# Fitting a minibinder to molybdenum cofactor guanylyltransferase

How do you cover a protein surface where methionine, proline and phenylalanine lie among serines, charged side chains and exposed backbone? Burying the nonpolar parts is generally favorable, but polar groups that lose their water tend to need new partners. That was the problem posed by a largely helical site on molybdenum cofactor guanylyltransferase from Burkholderiales.

Target sequence: MIPTSDITGLILAGGRGSRMGGVDKGLQVFNGAPMAMHALMRLSPQVGHVLINANRNLAAYESFGVPVVVDAVPDFAGPLAGILAGLEQCQTPYLLTAPCDSPFVPTDLAARLSTALAEAGARIAMPVTLEPDENGRPRRQVQPVFCLIDAALADDLTTYLQQGGRKIDAWTARHPSVEVVFDDAAAFANINTLAELRQLAERR

The starting 80-residue minibinder: QKQSKFDKSFFKNLTAKSLDQLYKQILKILEVAQKRKEYYKKKGNSDEGKEVIKFLEAIIAFLEKELFKVDKFKKKYKKK

This is the structural model for those sequences.
């Protein structure tokens, strides 16, 4: 079993902010608190340490009382630049990532991913959900921005990005990996789903 | 006050050790947020400082409510 003290959590709040017409989604208020704070509160009891990856509004993210890391690679390469920044600052054997715009992170995310990683002898573990398609058939949906990563992969990710790689699924496919089914797809809901959830919370 | 279904499920699923760790983390965040709020109050009247103070007040209010909830669930474990 991988102890929680061996896991660093990383909240990914460094998304597409280079063109600044848009809102910083991590700082959007939901149920009385910034969305990234909800993600932090749900991830924190599952890990030994927490970092936030952010590239703007650094003073605001610093107010969350955890270290803030900026992207390791300029000119953005999707979520992998933030993940690499977290891996470079990670002082534990494993990094567990979660996006800032999913405020309902499962309470057993770390436990289930770490158990599967250890049992499979894998270096990466990712949740998958089952979503019905148009025909009612279950379709696997990988949730790769909620991943548990062997921190020793930092050099490989550096090389992958330097060679022009950008897609997280292509990177994870290069390594022994395991997928873990979670029954509650709503726990992985992002900001686009939050308008529905906000209306639901207001009715209570 | 009423808890959301997501909040209730979350706290119920934490172990006593995890609740204690969360309690300590909330206290640490509150301390940082309060100190930063006082810092920006002393700096006075910039538009950026006012926005930061509003943001910190929201964080503090939220965390004070969460601390109360965490403490409530911690007491349930001590009674068992």

All structures and binding effects here were computed rather than measured, and may be mistaken. Each trial made replacements in the current lead, meaning the best binder so far.

## 1. F10L + N13S

In the binder's first helix, Phe10 rested against target Arg42, Pro45 and Thr107, while Asn13 touched that same threonine. F10L + N13S was predicted to be binding-neutral, so the starting design remained the current lead.

Leu10 reached only target Arg42, and Ser13 added a hydrogen bond to target Thr107. The changes may have offset each other, or neither mattered much.

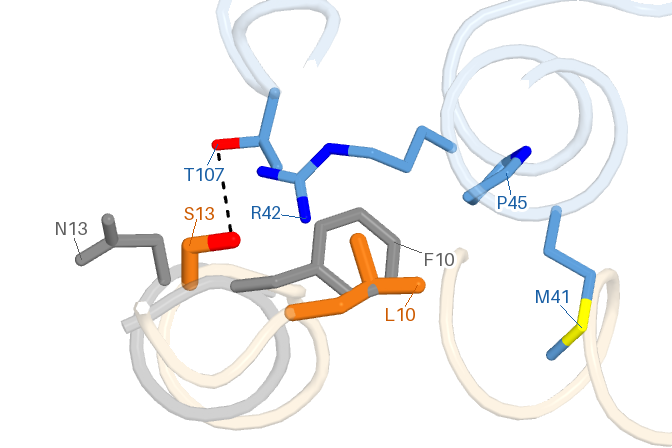
F10L + N13S, with old side chains in gray, new ones in orange, and target Met41, Arg42, Pro45 and Thr107 in blue. Throughout, dashed lines are the polar contacts of just the one model drawn; the description keeps to bonds found in a majority of the models.

## 2. F10L + L56Y

The same Phe10 replacement came with one at Leu56, which grazed target Ser63 from the binder's third helix. Bearing both, the binder bound with about the same predicted strength, and neither was kept.

Tyr56 settled against target Ser63, while Leu10 again held only target Arg42. Two neutral results suggested that leucine could stand in for the ring at position 10.

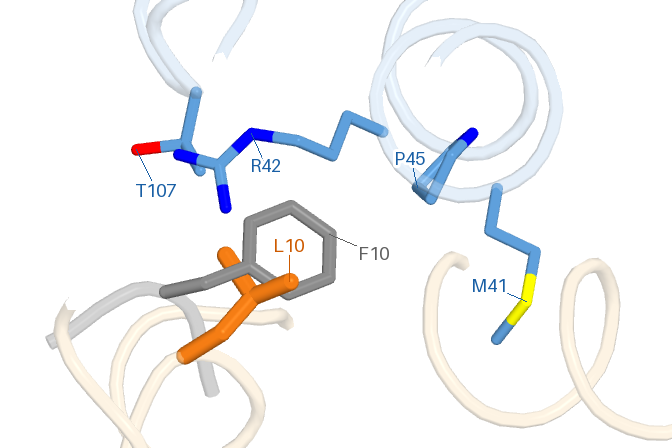
F10L beside target Met41, Arg42, Pro45 and Thr107.

## 3. F62M + L63W

In the third helix, Phe62 covered target Gly32, Ala33, Met37 and His38, and Leu63 met target Met37 and Met41. Put simply, F62M + L63W made the modelled binder stick far less tightly, and the pair was dropped.

Met62 touched target Ala33, Pro34 and Met37, while Trp63 added target Leu40. Elsewhere, binder Ile26, Val32 and Phe55 lost contacts. The bulky tryptophan may have disturbed the fit, though its effect could not be separated from the loss of the neighboring ring.

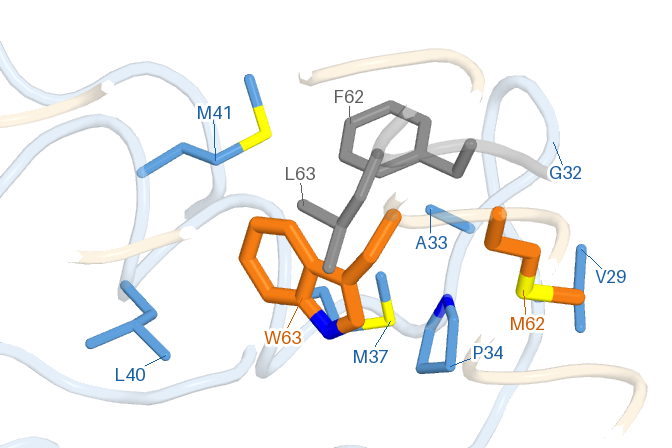
F62M + L63W among target Val29, Gly32, Ala33, Pro34, Met37, Leu40 and Met41.

## 4. F10V + I26L

Phe10 lay against target Arg42, Pro45 and Thr107, and Ile26, in the second helix, against target Met41. F10V + I26L was a predicted loss for binding and was discarded.

Val10 retained target Arg42, just as leucine had, and Leu26 still touched target Met41. The contacts therefore did not explain the loss.

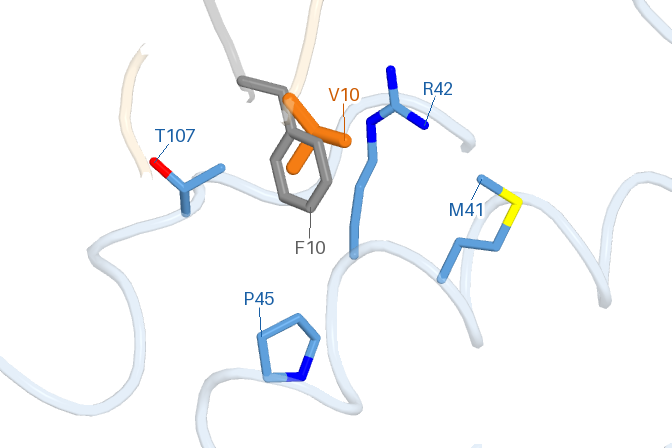
F10V with target Met41, Arg42, Pro45 and Thr107.

## 5. I29Y + V52M

Ile29, in the second helix, leaned on target Met37 and Phe64, whereas Val52, in the third, had no lasting contact. Bearing I29Y + V52M, the binder was predicted to bind more strongly and became the current lead.

Tyr29 spread across target Leu40, Met41, Gly65 and Val66 and hydrogen-bonded to Ser44. Binder Gln21 gained hydrogen bonds to the target backbone at Ser44 and Val47, as did binder Gln25 at Ser44. Met52 only brushed target Ala59, Ala60 and Ser63. Tyrosine seemed the likelier contributor, offering a ring for the nonpolar patch and a hydroxyl for its polar edge, but it was never tested alone.

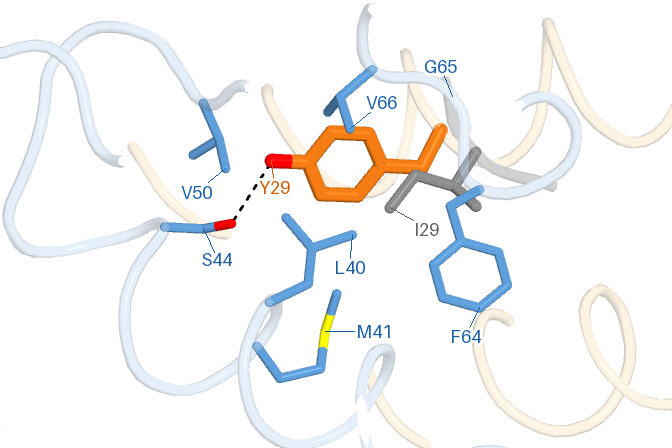
I29Y with target Leu40, Met41, Ser44, Val50, Phe64, Gly65 and Val66.

## 6. Q25D + M52V

Gln25, in the second helix, hydrogen-bonded to the backbone of target Ser44, while Met52 skimmed the surface around target Ala60. In short, Q25D + M52V loosened the predicted grip, and the current lead stood.

Asp25 bonded to target Ser44, but the backbone bonds from binder positions 21 and 25 disappeared. Val52 had no stable contact. Aspartate is shorter than glutamine and lacks its amide donor, which may explain the loss, although removing the methionine could also have contributed.

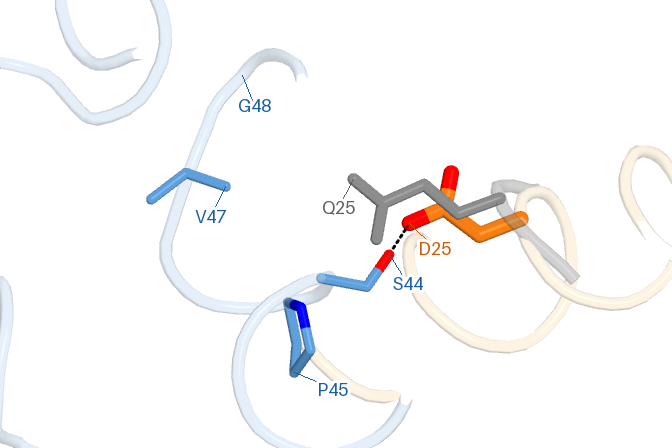
Q25D near target Ser44, Pro45, Val47 and Gly48.

## 7. V32R + L56Q

Val32, in the second helix, sat against target Gly65, and Leu56 lightly touched target Ser63. V32R + L56Q was a large loss for computed binding and was not kept.

Arg32 hydrogen-bonded to the backbone of target Gly65, and Gln56 to target Ser63. However, binder Arg36 lost its bonds to target Ala59 and Ser63. The new polar groups may have displaced existing interactions while adding their own cost of shedding water.

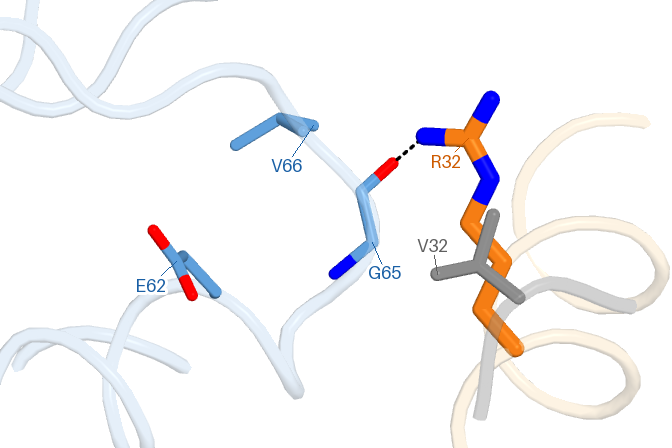
V32R beside target Glu62, Gly65 and Val66.

## 8. D7R + L14P

Asp7, in the first helix, grazed target Arg42, and Leu14, in the following loop, lay on target Pro45 and Thr107. With D7R + L14P, the binder was expected to bind less strongly, so the current lead was unchanged.

Neither new residue kept a stable contact. Proline may have cost nonpolar coverage and constrained the loop, while Arg7 could have been repelled by target Arg42.

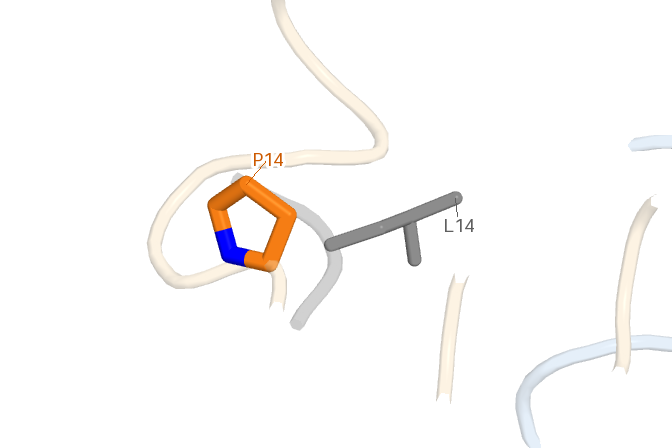
L14P, with the old binder laid onto the new pose and no target residue close enough to draw.

## 9. F62I + E66M

Phe62 now covered target Ala33, Met37, His38 and Met41, and Glu66, a helical turn away, also touched target Met41. Put simply, F62I + E66M left the modelled binder sticking much as before, and the pair was not adopted.

Ile62 retained target Ala33 and Met37, and Met66 lay against target Met41. A fairly large nonpolar side chain apparently could replace the ring, at least with Met66 alongside.

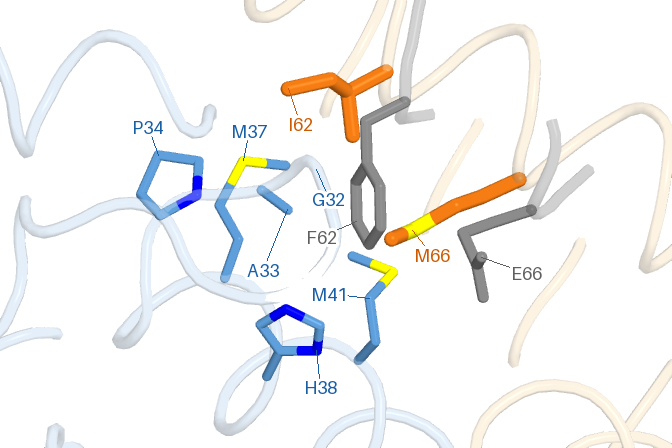
F62I + E66M with target Gly32, Ala33, Pro34, Met37, His38 and Met41.

## 10. L14Q + L56Q

Leu14 rested on target Pro45 and Thr107, while Leu56 just reached target Ser63. L14Q + L56Q was a major predicted loss for binding and was set aside.

Gln14 made only glancing contact with the leucine's partners, suggesting that an amide suited that spot poorly. Gln56 again hydrogen-bonded to target Ser63. It had now appeared in two large losses, making it suspect without isolating its effect.

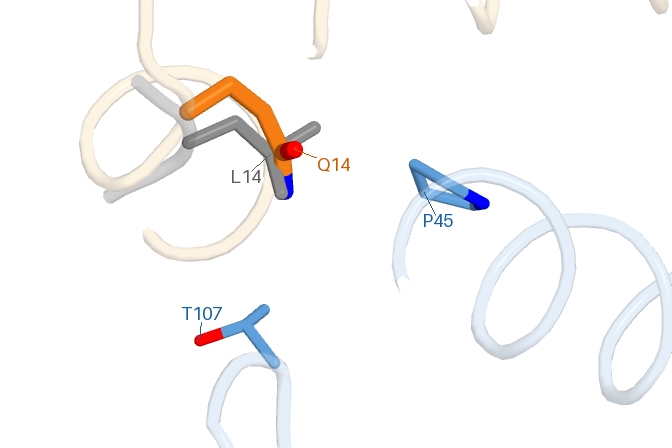
L14Q beside target Pro45 and Thr107.

## 11. S18Q + R36W

In the second helix, Ser18 scarcely reached target Pro45. Arg36 touched target Glu62 and Ser63, hydrogen-bonding to that serine and to the backbone of target Ala59. Bearing S18Q + R36W, the binder bound more strongly in the prediction and became the current lead.

Gln18 packed against target Pro45, Trp36 lay across target Ala59, Glu62 and Ser63, and binder Asn13 regained target Thr107. A broad, rigid ring may have been worth more than a flexible arginine's hydrogen bonds, and glutamine's longer reach may also have helped.

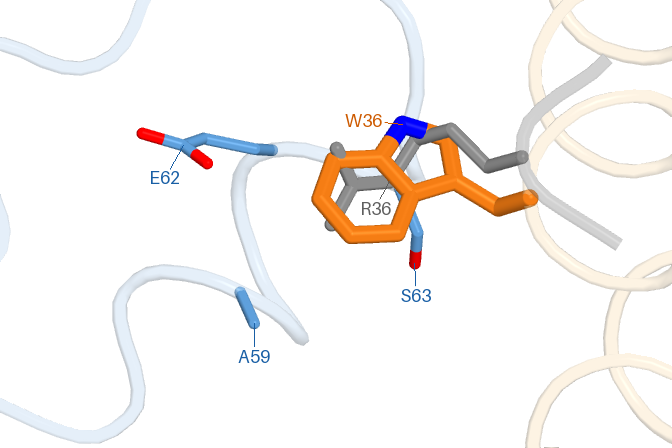
R36W with target Ala59, Glu62 and Ser63.

## 12. Q3F + F6V

Gln3, near the binder's amino terminus, brushed target Phe104, on which Phe6 of the first helix also rested. In brief, Q3F + F6V left the predicted grip about the same, and neither was retained.

Phe3 reached target Phe104, Leu194 and Arg198, while Val6 kept target Phe104. The new ring may have compensated for the lost one, or this end contributed little.

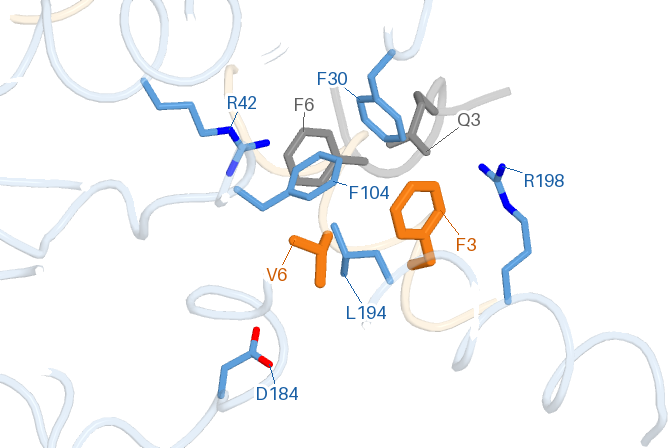
Q3F + F6V, with the old binder laid onto the new pose, near target Phe30, Arg42, Phe104, Asp184, Leu194 and Arg198.

## 13. K2Q + Q18T

Lys2, in the terminal loop, had no regular partner, and Gln18 lay against target Pro45. K2Q + Q18T was a loss for modelled binding and went no further.

Gln2 grazed target Arg198. Thr18 still touched target Pro45, but binder Leu14 and Gln21 no longer did, and Gln21 lost its bond to target Ser44. The shorter, branched threonine may have shifted its neighbors.

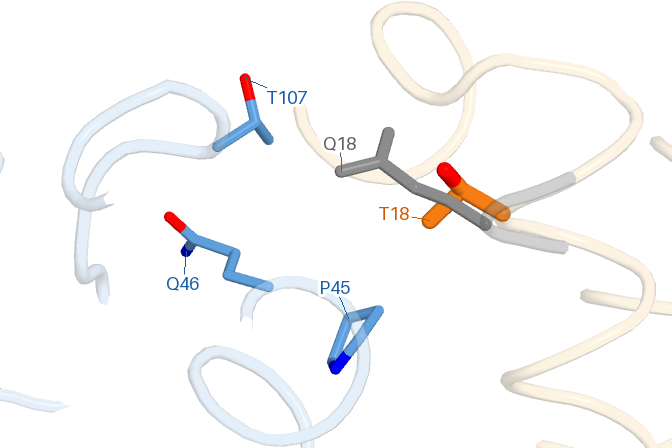
Q18T near target Pro45, Gln46 and Thr107.

## 14. Q1M + E66M

The terminal Gln1 lacked a stable contact, and Glu66 by now only skimmed target Met41. Carrying Q1M + E66M, the binder bound with essentially unchanged predicted strength, so the current lead stayed.

Met1 brushed target Arg198, and Met66 settled onto target Met41. As in trial 9, methionine at position 66 brought no evident advantage, perhaps because it lay at the interface's edge.

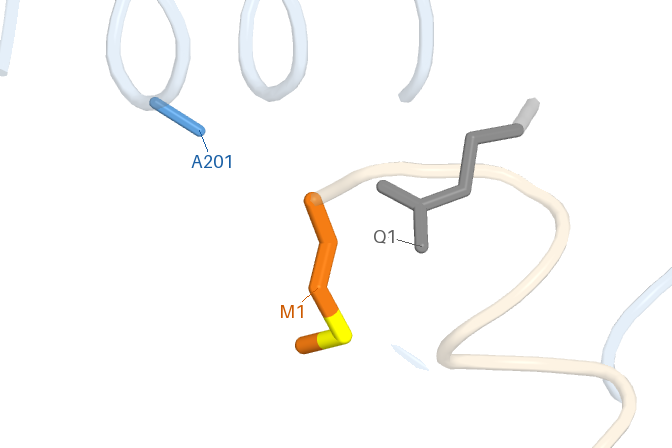
Q1M, with the old binder laid onto the new pose, near target Ala201.

## 15. L14I + L63A

Leu14 covered target Pro45 and Thr107, and Leu63 touched target Met41. Put simply, L14I + L63A was predicted to make the binder stick much less tightly, and both were discarded.

Neither new side chain held a contact, and binder Tyr29 slipped off target Gly65 and Val66. Alanine was probably too short. Isoleucine is as large as leucine but branches earlier, so shape may have mattered at position 14.

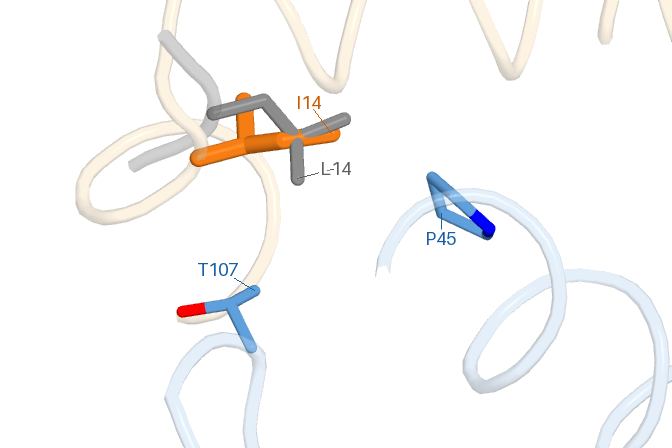
L14I with target Pro45 and Thr107.

## 16. F55M + F62A

In the third helix, Phe55 met target Leu27, Pro34, Ala60 and Phe64, and Phe62 met target Ala33, Met37, His38 and Met41. F55M + F62A was a heavy loss for predicted binding and was dropped.

Met55 kept only target Leu27 and Ala60, and Ala62 only target Ala33. Removing both rings probably left much of this nonpolar surface poorly covered.

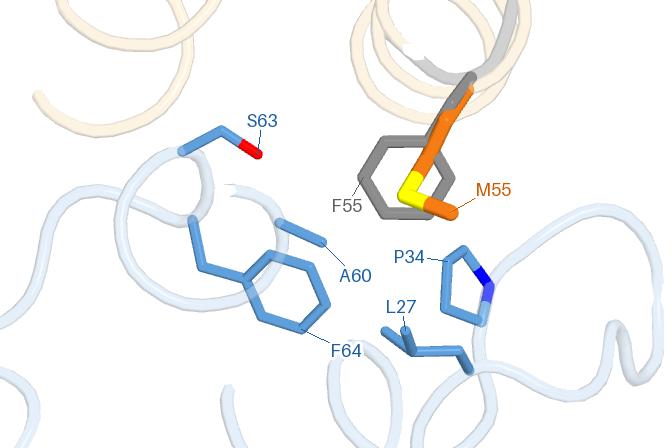
F55M among target Leu27, Pro34, Ala60, Ser63 and Phe64.

## 17. Q3F + F62Q

Gln3 grazed target Phe104, while Phe62 spanned target Ala33, Met37, His38 and Met41. Bearing Q3F + F62Q, the binder was computed to bind far less strongly, and the current lead stood.

Phe3 found no lasting partner this time, and Gln62 retained only target Ala33. Since Q3F had been part of a neutral pair in trial 12, the likelier cause was a polar amide replacing the ring over the target's methionines.

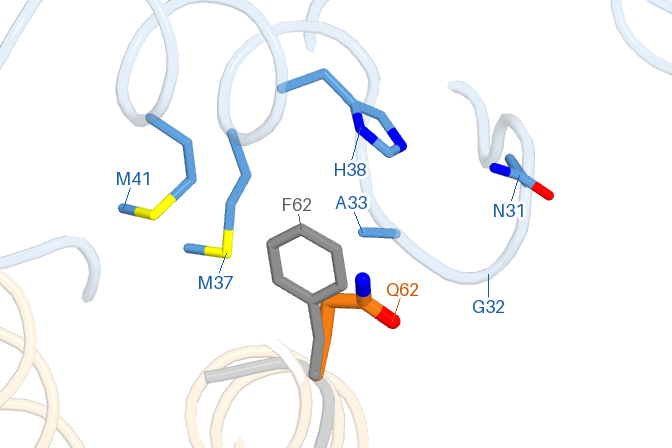
F62Q with target Asn31, Gly32, Ala33, Met37, His38 and Met41.

## What this target wants from a binder

The best design came from trial 11 and carried S18Q + I29Y + R36W + V52M. It was predicted to bind far better than the start, with a confidently modelled interface.

Final sequence: QKQSKFDKSFFKNLTAKQLDQLYKQILKYLEVAQKWKEYYKKKGNSDEGKEMIKFLEAIIAFLEKELFKVDKFKKKYKKK

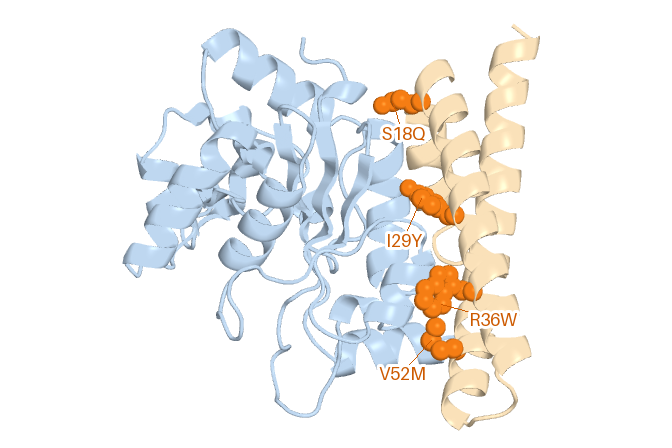
The final complex, with the target in pale blue, the binder in pale orange, and side chains that differ from the start as orange spheres.

The predictions favored a nonpolar center, with binder Ile26, Phe55, Ile59, Phe62 and Leu63 covering the surface around target Pro34, Met37, Met41 and Phe64. Along the second helix, they favored tyrosine at 29 to bridge nonpolar surface and target Ser44, and tryptophan at 36 over target Ala59, Glu62 and Ser63. Glutamines at 21 and 25 supplied hydrogen bonds to the target backbone, while binder Leu14 and Gln18 covered target Pro45. Because replacements came in pairs, these individual preferences remained inferences.

Binder positions 1, 3, 6 and 66 looked more forgiving, as did leucine at 10 and isoleucine at 62. The predictions disfavored designs that replaced Leu14, made position 62 tiny or polar, put alanine or tryptophan at 63, or carried threonine at 18 or aspartate at 25. They also disfavored those with arginine at 32 or glutamine at 56, despite the new hydrogen bonds these formed.